Nanobody variants against human DDX59

The target is the helicase C-terminal domain of human probable ATP-dependent RNA helicase DDX59.

Target sequence: NVRQIILWVEDPAKKKKLFEILNDKKLFKPPVLVFVDCKLGADLLSEAVQKITGLKSISIHSEKSQIERKNILKGLLEGDYEVVVSTGVLGRGLDLISVRLVVNFDMPSSMDEYVHQIGRVGRLGQNGTAITFINNNSKRLFWDIAKRVKPTGSILPPQLLNSP

Starting nanobody, numbered sequentially along the chain: QWQLVESGGGLVQAGGSLRLSCTASGFTIRGLIVGWYRQTAGNEREWVAFIFTSGVIAYADSVKGRFTISRDNAKNTVYLQMNSLKPEDTAVYYCATVGYRGGRLQEYWGQGTPVTVSS

The two are predicted to dock like this:
């Protein structure tokens, strides 16, 4: 089971919201996987997480070698990293991991990718949470998001529900 | 429209100092994470330092104690003061940030400023 939380977060506020989540004792359950749109974004955000919060954090994306990516993911599962910040293009490598919390810092460009990303949560016999930041930049997906999330009982942002 | 421009590179003897500047145009660096990276020929870019809006700063182990990053929001500029330079610091130095454009988070890199440290 995955609890899907959709938060309305404008782009300039996303970093602050992520740090609030990582400091929230009820939401923060390592291991945590954070998805962002681009490789440099993953690199910068993972460094910020480590230096600001003290959490063991690293990035993963296509510019890292296949061996390095495997070692990072192993480290996440073994507790060497509490937070991994990733682009969404890692594909089959992520199929092997299960985390307690996913944060979609950037909403993926398709619902198929959204489903794949939140699918990293809830294995190992434990409930998990997926938190997704959304704003008008993803309005093309609002109907699909509402259709998928409403039946789970999660409260959707009014800005999403009132969008034409 | 969004540009980062590095300046201040050059040739310097080992033990010397240089101050690099990274000036943004078309956007404000207030509220953004700005990083310095360096690259030698045939290698991947290496992170050097970053500065966050809150004033939080981090350095790569290889430059701690020798390099200082700072920000001047009024001039829309980030600086990298490089002291006690070593030949190993020879590289092209880039500043970089990320920002949202067209609904997606995108990378912005400067053109780079070369630094050569001679023995």
């Amino acid at each position: 089971n995955v609890r899907q939380i959709i938060l309305w977060v404008e782009d300039p506020a996303k970093k602050k919201k992520l740090f609030e989540i990582l400091n929230d004792k009820k939401l923060f359950k390592p291991p945590v996987l954070v998805f962002v749109d681009c490789k440099l974004g993953a690199d910068l955000l993972s460094e910020a997480v480590q230096k600001i919060t003290g959490l063991k954090s690293i990035s993963i994306h296509s510019e890292k070698s296949q061996i390095e990516r495997k070692n990072i993911l192993k480290g996440l599962l073994e507790g060497d990293y509490e937070v991994v910040v990733s682009t969404g293009v890692l594909g089959r490598g992520l199929d092997l991991i299960s985390v307690r919390l996913v944060v979609n810092f950037d909403m993926p460009s398709s619902m198929d990718e959204y489903v794949h990303q939140i699918g990293r949560v809830g294995r190992l016999g434990q409930n998990g949470t997926a938190i997704t930041f959304i704003n008008n930049n993803s309005k093309r997906l609002f109907w699909d998001i509402a259709k998928r999330v409403k039946p789970t009982g999660s409260i959707l942002p009014p800005q999403l529900l009132n969008s034409p | 429209q969004w540009q980062l421009v590095e300046s201040g590179g050059g040739l310097v003897q080992a033990g010397g100092s240089l101050r690099l500047s990274c000036t943004a145009s078309g956007f404000t660096i207030r509220g953004l994470i700005v990083g310095w990276y360096r690259q030698t020929a045939g290698n991947e870019r290496e992170w050097v330092a970053f500065i966050f809006t809150s004033g939080v700063i981090a350095y790569a182990d290889s430059v701690k104690g020798r390099f200082t990053i700072s920000r001047d929001n009024a001039k829309n500029t980030v600086y990298l003061q490089m002291n006690s330079l070593k030949p190993e610091d020879t590289a092209v130095y880039y500043c970089a940030t990320v920002g949202y454009r067209g609904g997606r988070l995108q990378e912005y890199w400067g053109q780079g400023t070369p630094v050569t440290v001679s023995s």

All structures and binding outcomes here are computed predictions, and none has been tested by experiment.

1. This step changes the binder's phenylalanine 50 to histidine, tyrosine 100 to tryptophan and glycine 103 to histidine. Phe50 rests against target Glu47 and Ala48, and Gly103 grazes target Asn137. Tyr100 lies among target Asp11, Lys14 and Asp106, hydrogen bonding to Lys14 and Asp106. Predicted affinity falls sharply, and the starting design remains the parent sequence. No reliable binding pose emerges. Losing the tyrosine hydroxyl may matter, but the edits cannot be judged separately.

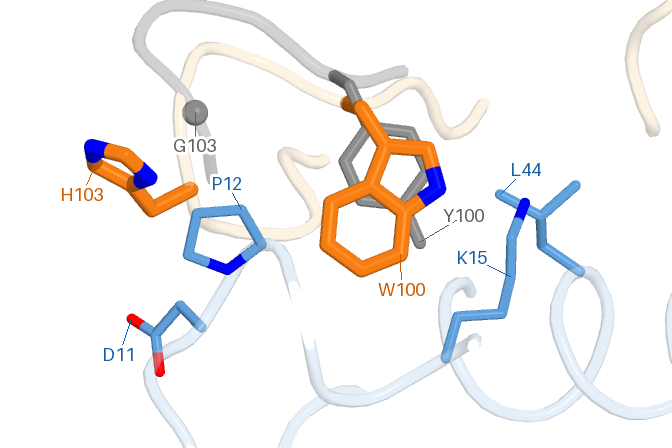
Tyrosine 100 to tryptophan and glycine 103 to histidine, with the parent overlaid on the new pose, old side chains gray, new ones orange and target Asp11, Pro12, Lys15 and Leu44 blue. Only one of the repeated predictions is pictured each time, with dashes for its possible hydrogen bonds; only those that persist from model to model count as bonds in the text.

2. In the binder's CDR2, the edits are threonine 53 to aspartate, valine 56 to isoleucine and alanine 58 to serine. Thr53 has no consistent partner, Val56 touches target Ile52, and Ala58 touches target Lys51. The variant is predicted to bind much more tightly and becomes the parent sequence. Ser58 sits against target Glu47 and hydrogen bonds to it, while Asp53 brushes target Lys15 and Ile56 lightly meets target Lys51 and Ile52. The new hydrogen bond and an acid near a lysine could both contribute.

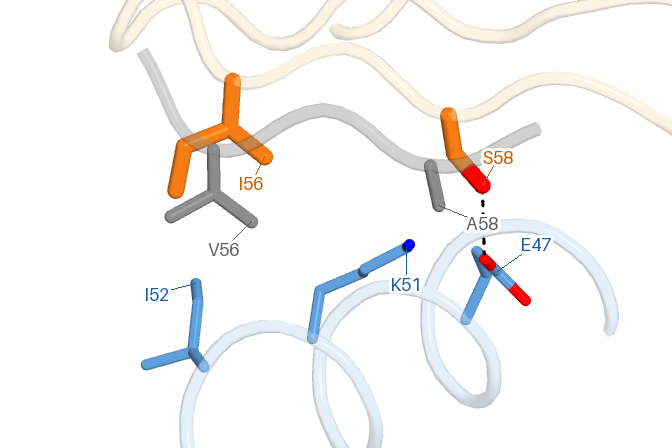
Alanine 58 to serine and valine 56 to isoleucine, with target Glu47, Lys51 and Ile52.

3. The edit is glutamate 107 to aspartate, in the binder's CDR3. Glu107 lies against target Cys38 and Leu40 and hydrogen bonds to the backbone of Lys39 and Leu40. The change is expected to hurt badly and is dropped. The model cannot place this binder with confidence. Aspartate keeps the charge but is one carbon shorter, so it may fail to reach the backbone amides.

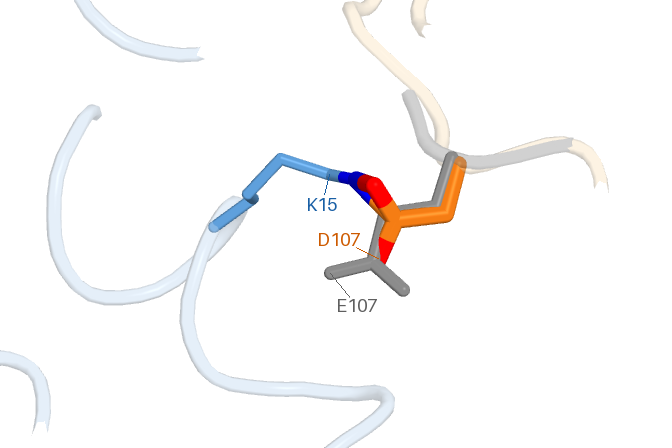
Glutamate 107 to aspartate, with target Lys15 and the parent overlaid on the new pose.

4. This step combines tyrosine 100 to phenylalanine, leucine 105 to glycine and glutamate 107 to aspartate. Binder Tyr100 hydrogen bonds to target Lys14 and Asp106, and Glu107 to the target backbone at Lys39 and Leu40. Binder Leu105 contacts target Asp37 and Cys38, with its own backbone bonded to Asp37. Predicted affinity falls steeply, so the parent sequence stands. The pose is uncertain. Removing a hydroxyl, loosening the loop and shortening the acid may each play a part.

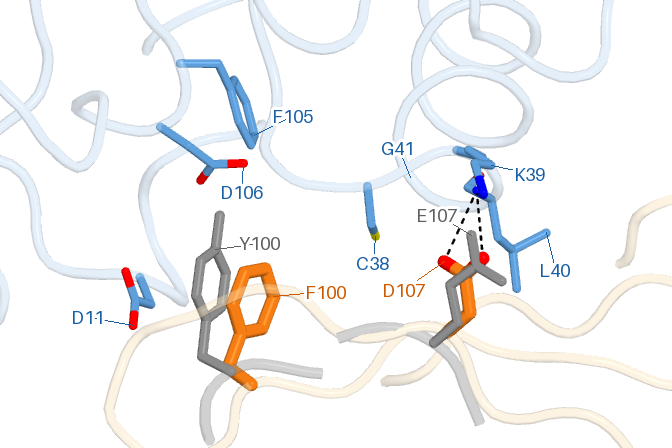
Glutamate 107 to aspartate and tyrosine 100 to phenylalanine, with target Asp11, Cys38, Lys39, Leu40 and Asp106.

5. The binder takes isoleucine 57 to threonine and glutamine 106 to arginine. Ile57 makes no lasting contact, and Gln106 only skims target Cys38. The pair is predicted to strengthen binding slightly and is carried forward. Thr57 now just reaches target Lys51, and Arg106 skims Cys38 as glutamine does. These marginal contacts do not explain the small gain.

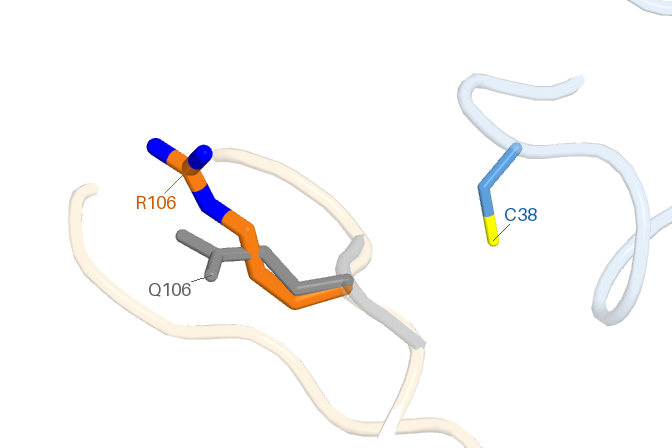
Glutamine 106 to arginine, with target Cys38.

6. Here the edit is glutamate 107 to tryptophan, replacing the binder carboxylate that accepts hydrogen bonds from the backbone of target Lys39 and Leu40. The variant is predicted to bind far more weakly and is set aside. No dependable complex forms in the model. The bulky indole cannot accept those bonds and probably fits the site poorly.

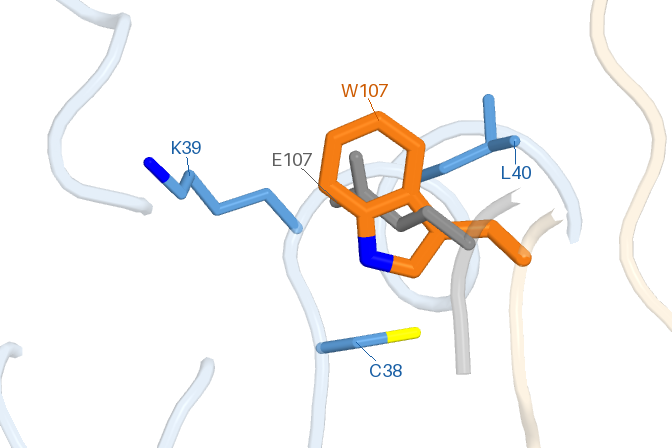
Glutamate 107 to tryptophan, with target Cys38, Lys39 and Leu40.

7. This step pairs aspartate 53 to glutamate with glutamate 107 to tyrosine. Binder Asp53 brushes target Lys15, while Glu107 engages target Cys38, Lys39 and Leu40. Together the edits are predicted to weaken binding greatly, and neither is kept. The new contacts cannot be read reliably. Losing Glu107 is the likelier cause, given steps 3 and 6, though the longer acid at position 53 is not tested alone.

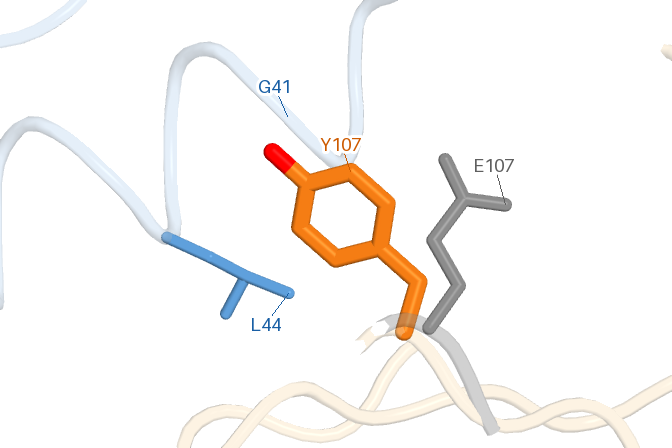
Glutamate 107 to tyrosine, with target Gly41 and Leu44 and the parent overlaid on the new pose.

8. Glutamate 107 to aspartate returns, now in the parent sequence carrying Thr57 and Arg106. Glu107 still touches target Cys38 and Leu40 and bonds to the backbone of Lys39 and Leu40. Predicted affinity falls, though less severely than in step 3, and the glutamate stays. This time a pose is available: Asp107 touches Leu40 but loses Cys38 and the backbone hydrogen bonds, and binder Val98 loses contact with target Gly41. Since the charge is unchanged, side-chain reach appears to matter.

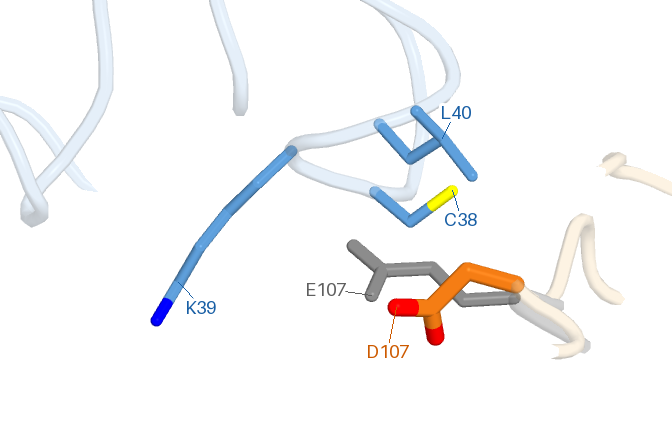
Glutamate 107 to aspartate, with target Cys38, Lys39 and Leu40.

9. The edits are aspartate 53 to tyrosine and arginine 104 to aspartate. Binder Asp53 lies at the edge of target Lys15. Binder Arg104 forms a salt bridge with target Asp37, hydrogen bonds to the Met107 backbone and touches Ser109. The combination is expected to hurt greatly, leaving the parent sequence unchanged. The binder finds no convincing placement. Charge reversal probably turns attraction to Asp37 into repulsion, although losing the acid near Lys15 may add to the cost.

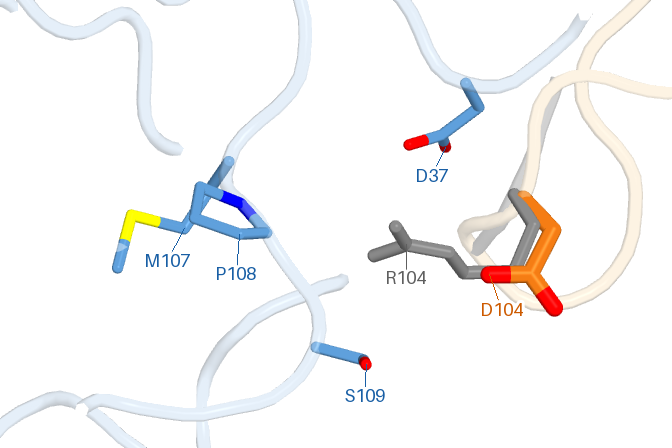
Arginine 104 to aspartate, with target Asp37, Met107, Pro108 and Ser109.

10. The binder's CDR3 receives tyrosine 100 to leucine, arginine 104 to tryptophan and glutamate 107 to glutamine. On the target, Tyr100 bonds to Lys14 and Asp106, Arg104 to Asp37 and Met107, and Glu107 to Lys39 and Leu40. A large fall in predicted affinity follows, and the edits are discarded. The modelled pose is unreliable. Altering so much of the loop's polar chemistry at once is a plausible cause, with no single edit isolated.

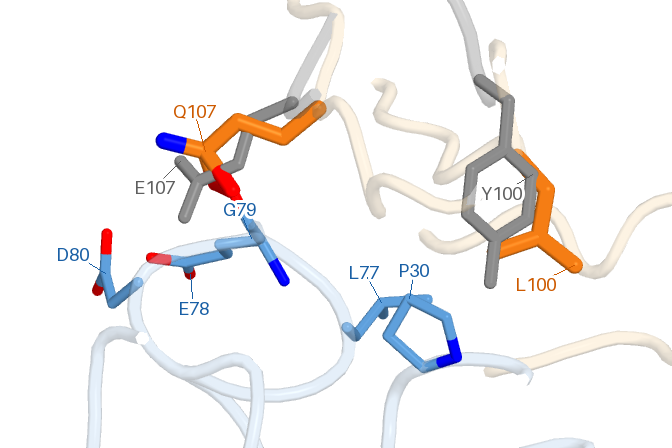
Glutamate 107 to glutamine and tyrosine 100 to leucine, with target Pro30, Leu77, Glu78, Gly79 and Asp80 and the parent overlaid on the new pose.

11. This step joins leucine 105 to alanine with glutamate 107 to aspartate. Binder Leu105 rests on target Asp37 and Cys38, and Glu107 holds the adjacent target backbone at Lys39 and Leu40. The variant is predicted to bind more weakly and is not retained. Ala105 keeps its contact and backbone hydrogen bond with Asp37 but loses Cys38, while Asp107 keeps only its Leu40 contact. Binder Val98 shifts from target Gly41 to Cys38, binder Gly31 loses a backbone hydrogen bond to target Lys15, and binder Ser58 no longer presses against target Glu47. The outcome resembles step 8, so the shorter acid may account for much of it.

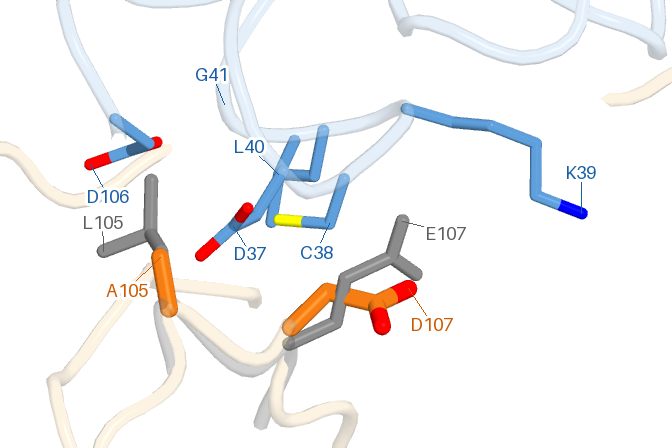
Leucine 105 to alanine and glutamate 107 to aspartate, with target Asp37, Cys38, Lys39 and Leu40.

12. The edit is isoleucine 33 to aspartate, in the binder's CDR1. Ile33 makes a nonpolar contact with target Leu44. Predicted affinity rises, and Asp33 enters the parent sequence. It still touches Leu44 and adds a salt bridge with target Lys15. Binder Tyr37 gains a hydrogen bond to target Asp43, while binder Phe50 and Phe52 gain contacts with Asp43 and Leu44, respectively. Binder Gly31 loses its backbone bond to Lys15, Phe52 leaves target Lys51, and Val98 leaves target Gly41. Pairing the lysine's charge without giving up Leu44 probably outweighs these losses.

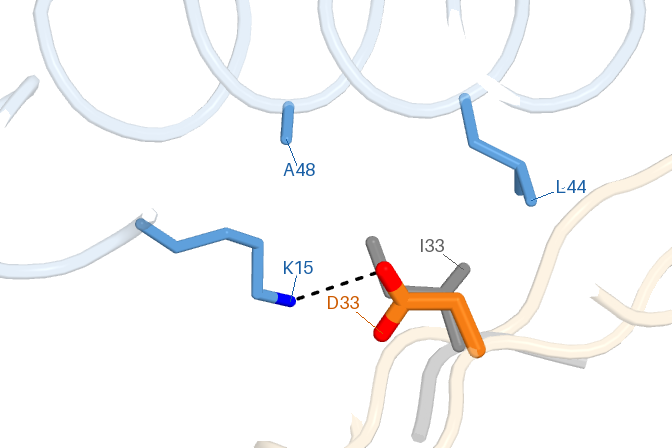
Isoleucine 33 to aspartate, with target Lys15, Leu44 and Ala48.

13. The binder takes phenylalanine 52 to valine and arginine 104 to glutamine. Phe52 covers target Leu44, Glu47 and Ala48 along a helix, and Arg104 engages target Asp37, Met107 and Ser109. These edits are predicted to weaken binding substantially and are dropped. Val52 touches only target Ile52, and Gln104 merely grazes Asp37. Binder Asp33 loses Leu44, and binder Tyr37 and Phe50 lose target Asp43, although Phe50 regains Ala48 and Val98 regains target Gly41. Both the missing ring and the lost salt bridge may contribute.

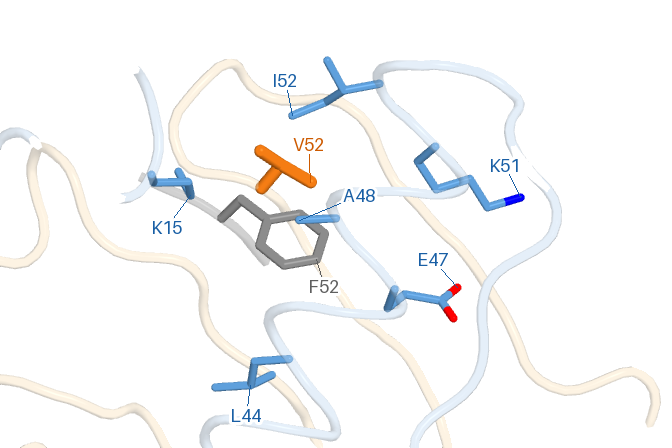
Phenylalanine 52 to valine, with target Leu44, Glu47, Ala48 and Ile52.

14. This step changes the binder's phenylalanine 50 to asparagine, serine 58 to aspartate and valine 98 to tryptophan. Phe50 lies over target Asp43, Leu44 and Glu47. Ser58 hydrogen bonds to Glu47 and touches target Lys51, and Val98 sits against target Leu40 and Leu44. Predicted affinity falls far below that of the parent sequence, which is kept. No trustworthy pose results. Lost aromatic packing, repulsion from Glu47 and crowding at the leucines are all possible reasons.

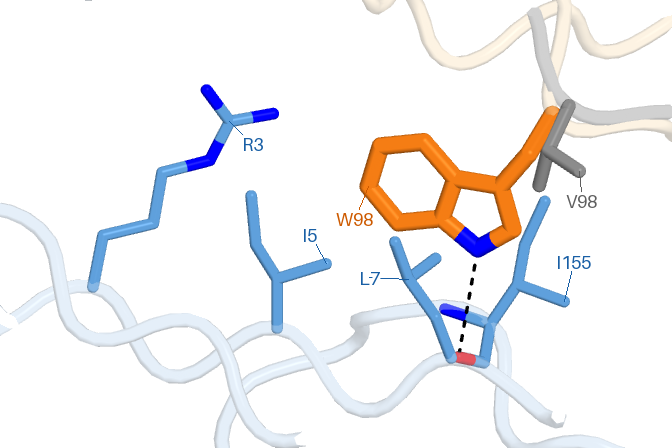
Valine 98 to tryptophan, with target Arg3, Ile5, Leu7 and Ile155 and the parent overlaid on the new pose.

The best design overall comes from step 12 and carries Asp33, Asp53, Ile56, Thr57, Ser58 and Arg106. It has a confidently modelled interface and is predicted to bind much more tightly than the start.

Final sequence: QWQLVESGGGLVQAGGSLRLSCTASGFTIRGLDVGWYRQTAGNEREWVAFIFDSGITSYADSVKGRFTISRDNAKNTVYLQMNSLKPEDTAVYYCATVGYRGGRLREYWGQGTPVTVSS

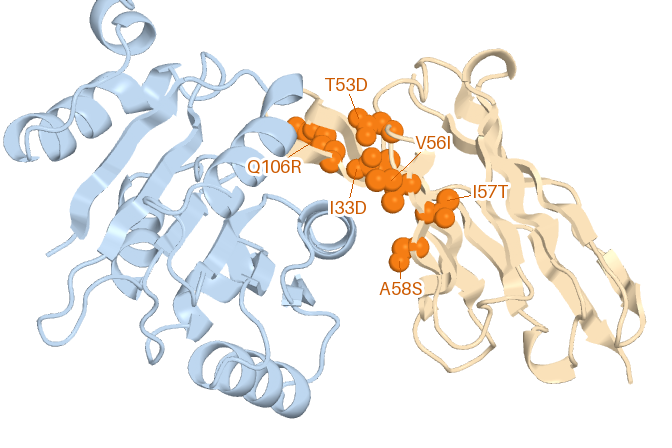
The whole final complex, with the target pale blue, the binder pale orange and side chains that differ from the start shown as orange spheres.

The predictions favor a binder whose CDR3 matches the target's polar groups. The clearest case is Glu107, long enough to reach the backbone of target Lys39 and Leu40. Arg104 supplies a positive charge for target Asp37, and Tyr100 a ring and hydroxyl for target Lys14 and Asp106, though both are varied only alongside other edits.

Along the target helix from Leu40 to Lys51, the favored binder keeps aromatic Tyr37, Phe50, Phe52 and Trp109 and a compact Val98, with the small hydroxyl side chain of Ser58 facing target Glu47. Support for these comes from modelled contacts and combined edits. Target Lys15 appears to prefer acidic partners, as binder Asp33 and Asp53 both form salt bridges with it in the final model.

The predictions argue against a shorter or aromatic side chain at binder position 107. Less directly, they also disfavor removing the positive charge at 104, replacing Tyr100, losing the rings at 50 and 52, or adding bulk at 98 and an acid at 58.